The target is the probable flagellum biosynthesis repressor protein FlbT from Hyphomicrobiales.

Target sequence: MKSTFKISLKANEKIYINGAVLRVDRKTAIEILNDVNFLLENHILQASDATTPLKQLYFIVQIMLMAPNETDPAMVVYKNQMPGLLAAFENEHILSELKDIDRMVHQKMYFEAMRSTRALFPLEAQILASAPSTEMPMAESEFMGANRMAMR

Starting binder: MEKEIKEIKDRLIELGKKAKDGDVEAKEEFFKVSNEFFKLLIEQMIEENPNPFAIEKHFFKFSKKQ

Modelled complex:
């Protein structure tokens, strides 16, 4: 495969590709033939949806990726937000990933930083609900196997 | 404005530490203040750069609250 990426878009769905926003008027398949940064509509966070600390971090880095001429003001926002994040989270995985995300942002690896931040959203949601997972991986039930739906 | 930002930032760090130590009220306040701080910073950035995101109207919807 010659470094191509195939994308299926629903009618009226939008895609961001390297500074351009496209919208299709019907279900469409496109193929990106070279290495460019892109975001599907469900990967783009609206400011009104940035309602948690990590979603706010994602949104800030999203600005750095999508509007590179605004990296300096977005970096100011980022630097003001990060200390509070590091102070507020106790979870060791989140803290470790935040340090990696910070490294990625300072290396201008904004797409990778967004991906890493997005991966933390489920764990953040658990923490904000004040209920860490009490279930162990793979050993939730005494019956080993792939049938998780056997739980009562 | 710059002094407001510094004051809110310092408050968030303090609230975050209390929330990490199990203070439920600090946890709720951290979330509320963090959201307000984020909005303040984003509004300031947009105001200083009226067209920083040519595609912003399609992706960034931001409701100003008090």

All structures here are computed models of the binder with its target, so the binding outcomes are predictions rather than measurements.

## Design 1

Changing the starting binder by I5L, M45F, I55F and F62Y gives a poorer predicted binder. Originally, M45 lies against target I63, P73 and A74, while I55 meets target V21, F62 meets target A47 and I5 grazes target N80. A rigid ring may fit worse than flexible methionine, but the variant cannot be placed reliably and no change is isolated.

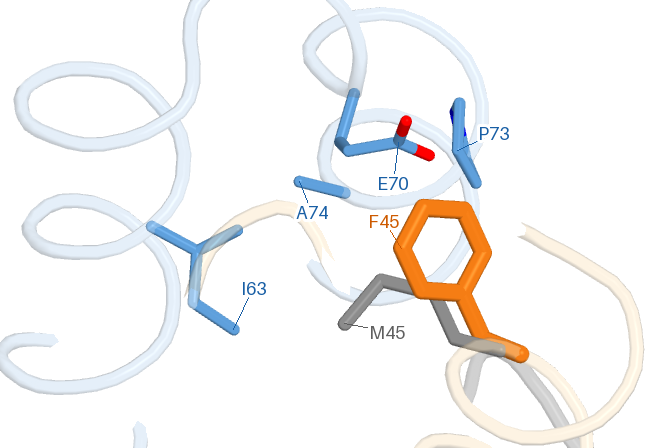
M45F overlaid on the earlier pose near target I63, P73 and A74, with the old side chain gray, the new one orange and target residues blue. Each close-up shows one of several predicted models, with close polar atoms joined by dashes; a bond that most other predictions lack is treated as absent in the text.

## Design 2

K20W with F38I is predicted to diminish binding. In the baseline, still the starting binder, K20 hydrogen-bonds to the backbone of target L86 and F89, and F38 nestles among target A50, Q56, F59 and I60. The new complex is uncertain, though losing either the flexible amine or the broad ring could matter.

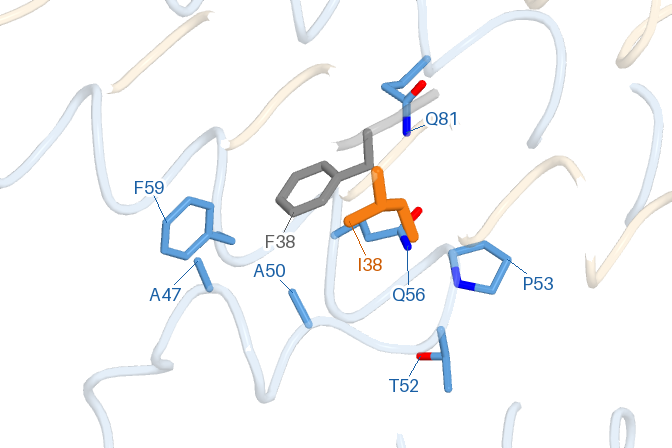
F38I overlaid on the earlier pose near target A50, Q56 and F59.

## Design 3

Combining K20L and M45F makes a poorer predicted binder. Leucine's side chain cannot replace lysine's hydrogen bonds to the target backbone, and phenylalanine may crowd target I63 and P73. Without a dependable model, both explanations remain guesses.

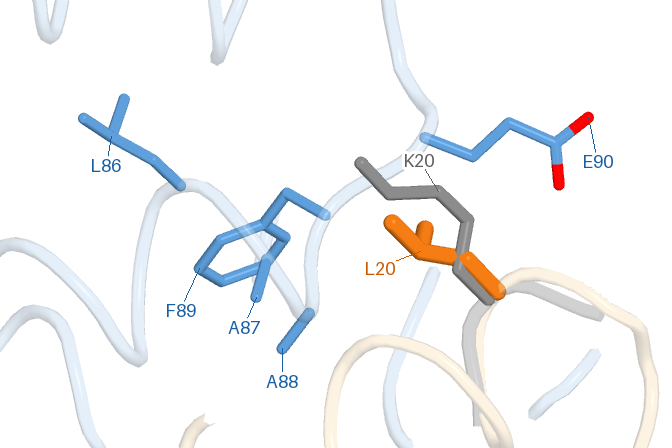
K20L overlaid on the earlier pose beside target L86 through E90.

## Design 4

Together, K20V, K27L, M45Y and F60R are predicted to diminish binding. They remove the amines that bond to the backbone of target L86, F89 and I127, add bulk beside target I63, and put a charge where binder F60 meets target F59. Any of these could hurt, and no reliable arrangement emerges.

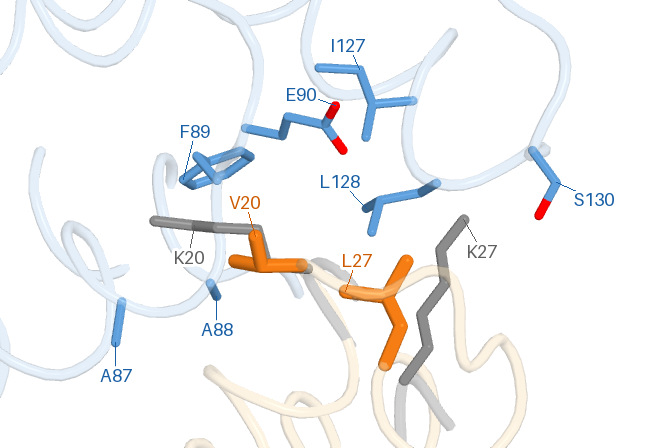
K20V and K27L overlaid on the earlier pose near target F89, E90 and I127.

## Design 5

L41V alone yields a poorer predicted binder. L41 extends from the binder's second helix to target V77 and Q81. The variant's placement is unclear, but valine is shorter and less favorable in helices, so it may fall short of that surface.

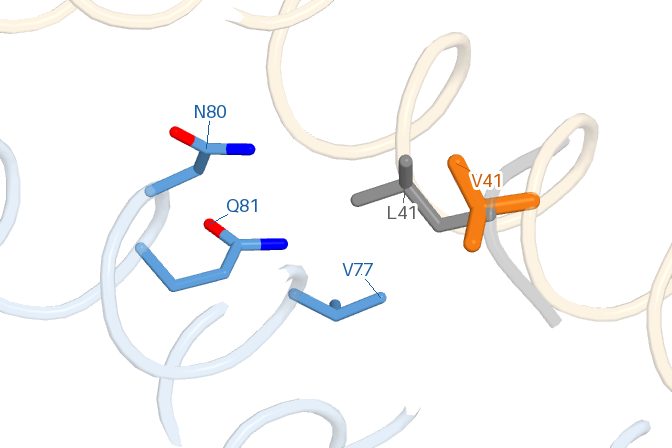
L41V beside target V77, N80 and Q81.

## Design 6

The pair I13V and F38V is predicted to diminish binding. I13 rests against target P83, and F38 covers the patch around target F59. Trimming both plausibly leaves gaps, although the model is too uncertain to show them.

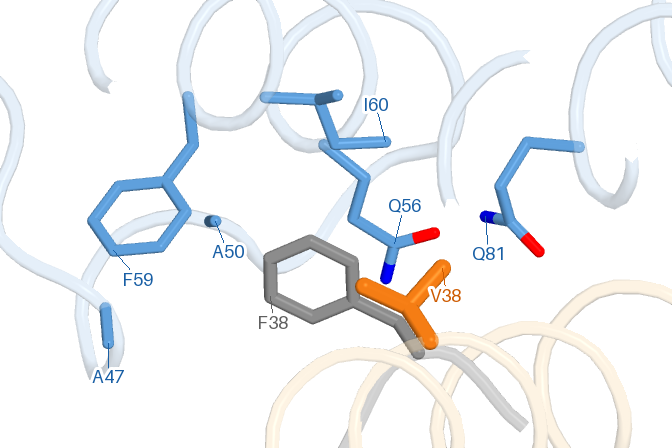
F38V overlaid on the earlier pose near target A50, Q56, F59 and I60.

## Design 7

S34N is predicted to boost binding greatly. Serine, in the binder's second helix, hydrogen-bonds to target Q56, whereas asparagine bonds to both Q56 and Q81. Its longer amide appears well suited to bridging these glutamines. The gain comes even though binder K27 loses its bond to target I127 and binder F37 loses contact with target Q81. This becomes the baseline.

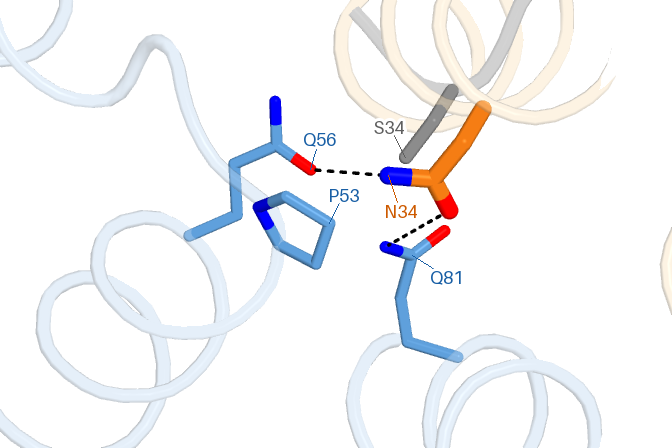
S34N with target P53, Q56 and Q81.

## Design 8

Adding K17I and F38S produces a much poorer predicted binder. K17 only brushes target A87, while F38 contacts target A50, Q56, F59, I60 and Q81. Small, polar serine would probably leave that patch uncovered, but there is no trustworthy complex to check.

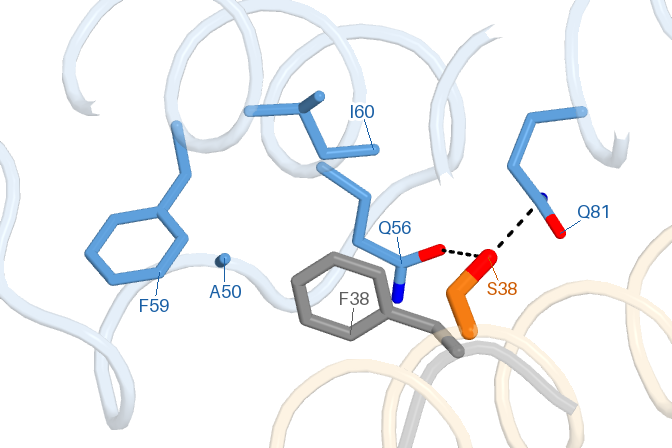
F38S among target A50, Q56, F59, I60 and Q81.

## Design 9

E28G, F38M, P50V and E56K are jointly predicted to diminish binding sharply. E28 and P50 skim target S133 and E70, respectively, and E56 has no lasting partner. No clear binding mode results. Methionine lacks F38's flat face against target F59, and glycine may also loosen the binder's second helix.

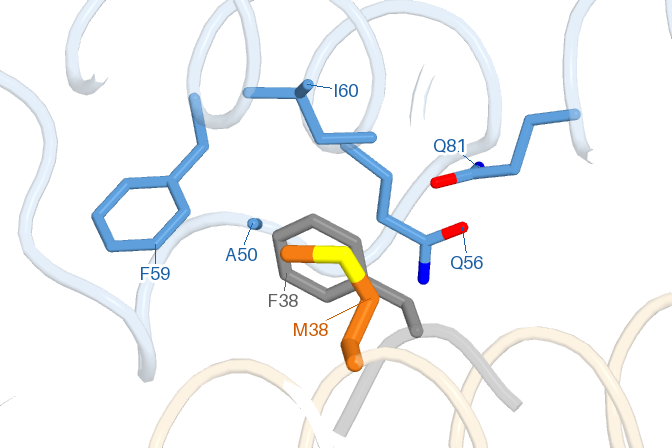
F38M near target Q56, F59 and I60.

## Design 10

With E28Y and F38L, the design is a far poorer predicted binder. E28 is peripheral, whereas F38 sits centrally against target Q56 and F59. Hydrophobicity alone may be insufficient there, though the fit is unresolved and the new tyrosine could share the blame.

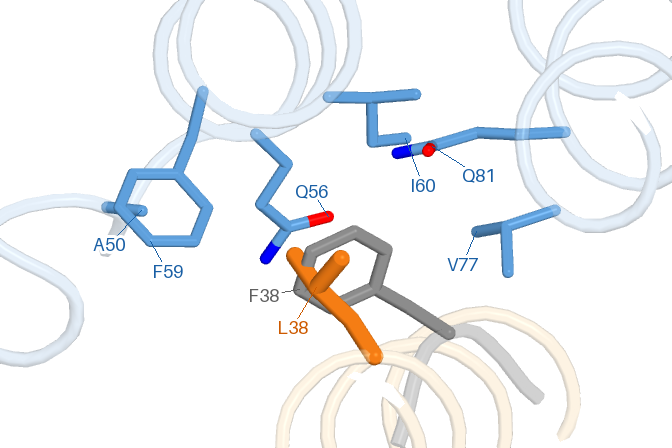
F38L near target Q56, F59, I60 and V77.

## Design 11

The set K20R, K27R, E48D and N49S gives a better predicted binder. R27 hydrogen-bonds to the backbone of target I127, where K27 only grazes target A131. S49 bonds to target E70, replacing N49's contact with target P73. R20 keeps contact with target E90 but lacks lysine's backbone bonds, and position 48 has no steady partner either way.

The binder also shifts, and its F59 loses a backbone bond to target Q46. The new bonds may outweigh the losses, but credit belongs to the set, and all four changes join the baseline.

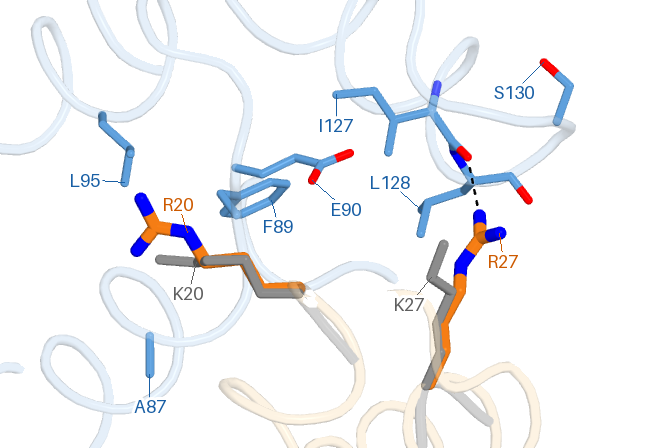
K20R and K27R with target F89, E90, I127 and L128.

## Design 12

F31L leaves predicted binding essentially unchanged. Leucine meets target P53 and L128 just as phenylalanine does, suggesting that this nonpolar spot does not require a ring. The baseline keeps F31.

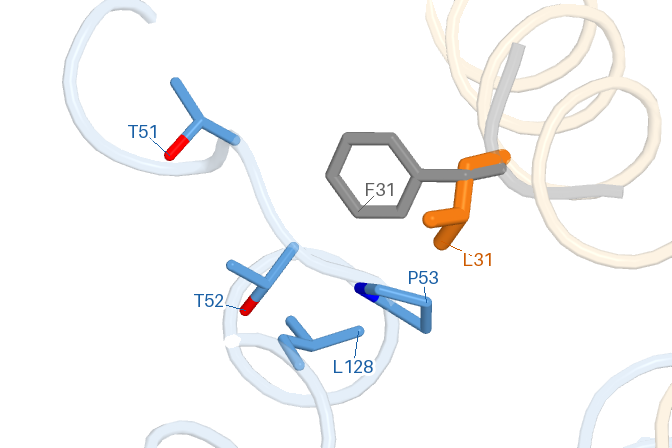
F31L beside target P53 and L128.

## Design 13

M45E is predicted to diminish binding. Methionine spans target I63, P73, A74 and V77, while glutamate touches target V76 and V77. The binder moves, bringing its I46 onto the vacated patch, but its S49 and H58 lose their bonds to target E70 and K14. A carboxylate probably suits this nonpolar surface badly.

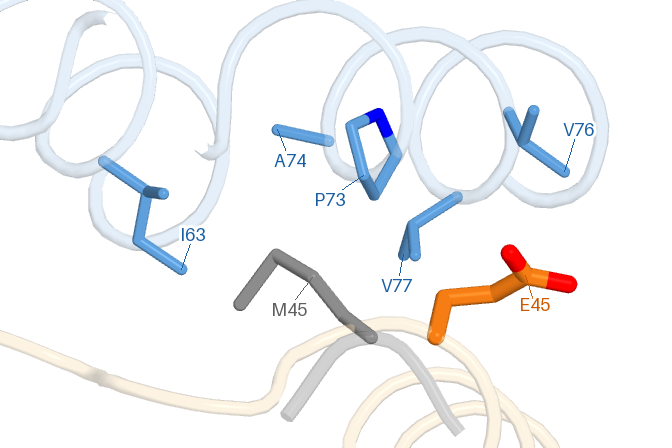
M45E among target I63, P73, A74, V76 and V77.

## Design 14

A much poorer predicted binder results from I5A, R20K, F37V and F38Y. Y38 bonds to the backbone of target A47 but gives up target I60 and Q81. V37 loses F37's contact with target N80, and position 5 stays marginal. K20 gains backbone bonds to target A87 and F89, yet in the shifted complex binder K9 and R27 lose their bonds to target N80 and I127. Local gains apparently fail to offset the wider disruption.

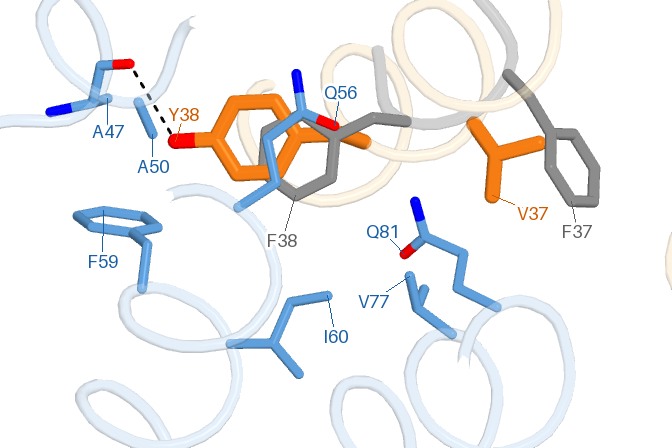
F38Y and F37V with target A47, Q56, F59, V77 and Q81.

## Design 15

M1N plus I55L is predicted to boost binding. In the baseline, I55 no longer has a consistent partner, whereas L55 settles against target I63 and E70. Binder R20 also gains a bond to the backbone of target A87. Position 1 makes no steady contact before or after, so leucine's shape is a plausible explanation, though untested alone. Both changes carry forward.

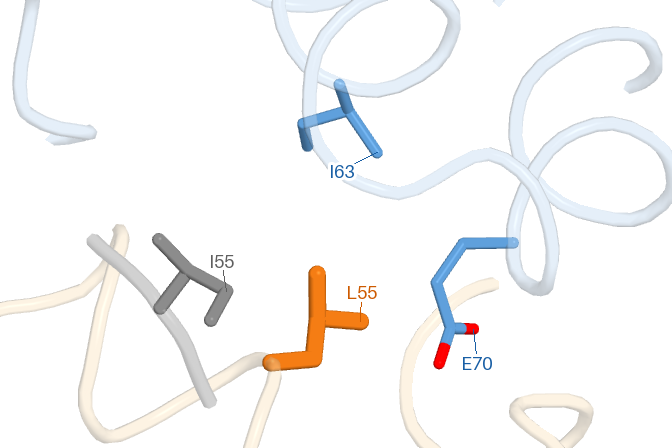
I55L near target I63 and E70, with the old binder overlaid on the new pose.

## Design 16

R20I and F38S make this a far poorer predicted binder. They remove both the arginine that bonds to the backbone of target L86, A87 and F89 and the ring lying against target F59. Either loss could be costly, and the modeled binder finds no convincing position.

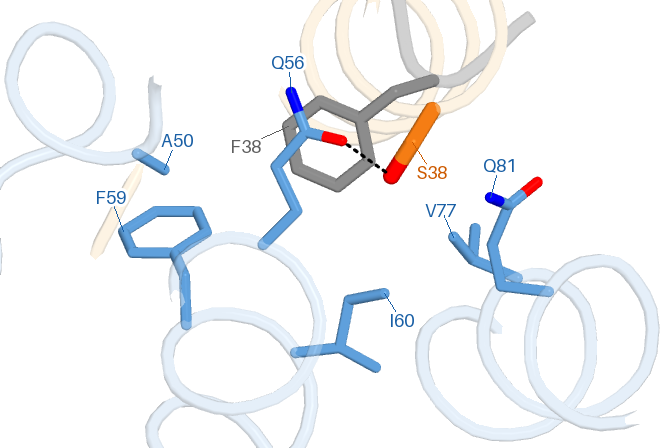
F38S with target A50, Q56, F59 and Q81.

## Design 17

Introducing I13Q and G16W is predicted to diminish binding severely. Q13 loses isoleucine's contact with target P83. W16 bonds to the backbone of target A87 and A88, which glycine hardly reaches, but binder R20 loses its bonds to target L86 and A87, and binder F30 leaves target G84. The bulky indole may be displacing its neighbors.

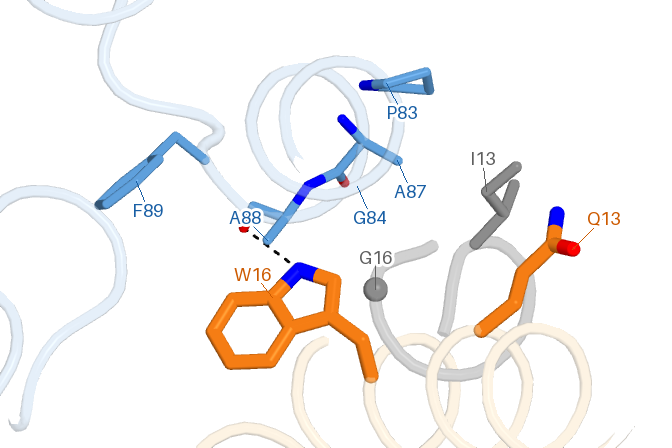
G16W and I13Q beside target P83, G84, A87 and A88.

## Design 18

L41N with F60L is a comparable predicted binder. N41 keeps leucine's contacts with target V77 and N80 and hydrogen-bonds to target N80 and Q81. L60 loses phenylalanine's contacts with target A47, F59 and I63, and binder R20 drops its bond to target A87. Gains and losses may cancel, and neither change is kept.

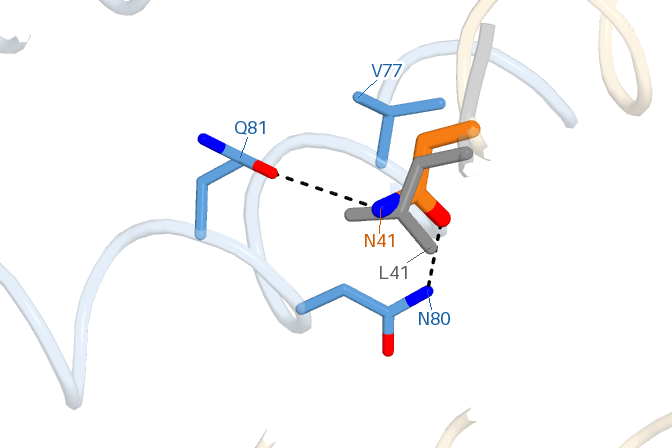
L41N beside target V77, N80 and Q81.

## What the predictions favor

Design 15 is the best overall and a far better predicted binder than the start, carrying M1N, K20R, K27R, S34N, E48D, N49S and I55L.

Its sequence: NEKEIKEIKDRLIELGKKARDGDVEAREEFFKVNNEFFKLLIEQMIEDSPNPFALEKHFFKFSKKQ

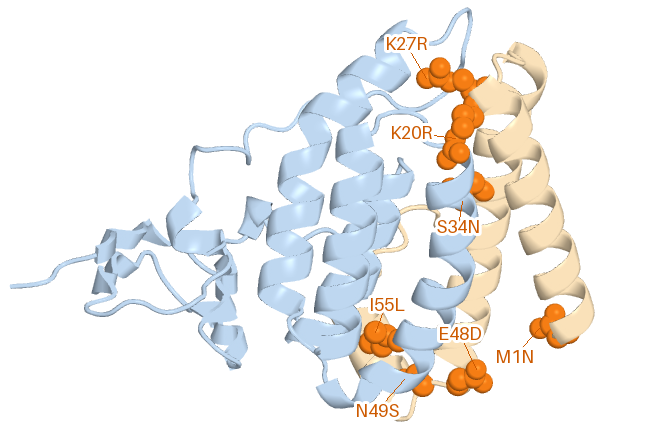
The final complex, with the target pale blue, the binder pale orange and side chains that differ from the start as orange spheres.

The predictions favor a largely nonpolar face on the binder's second helix, with F38 against target A50, Q56, F59 and Q81, and M45 across target I63, P73, A74 and V77. Binder I13, F30, L55, F59 and F60 extend that surface. Position 31 accepts phenylalanine or leucine. Position 41 seems to need more reach than valine offers, with leucine retained and asparagine tolerated alongside F60L.

Among polar contacts, asparagine at binder position 34 has the clearest support, giving a large predicted gain by itself. In the final model, it and binder N35 bond to target Q56. Binder R20 and R27, long donors to the target backbone, and S49, a small donor to target E70, are favored as part of a group.

The predictions argue against glutamate at binder position 45, valine at 41, and I13Q combined with G16W. Every design that replaces F38, puts a hydrophobic residue at 20 or puts a ring at 45 is also a poorer predicted binder, although those changes always come with others.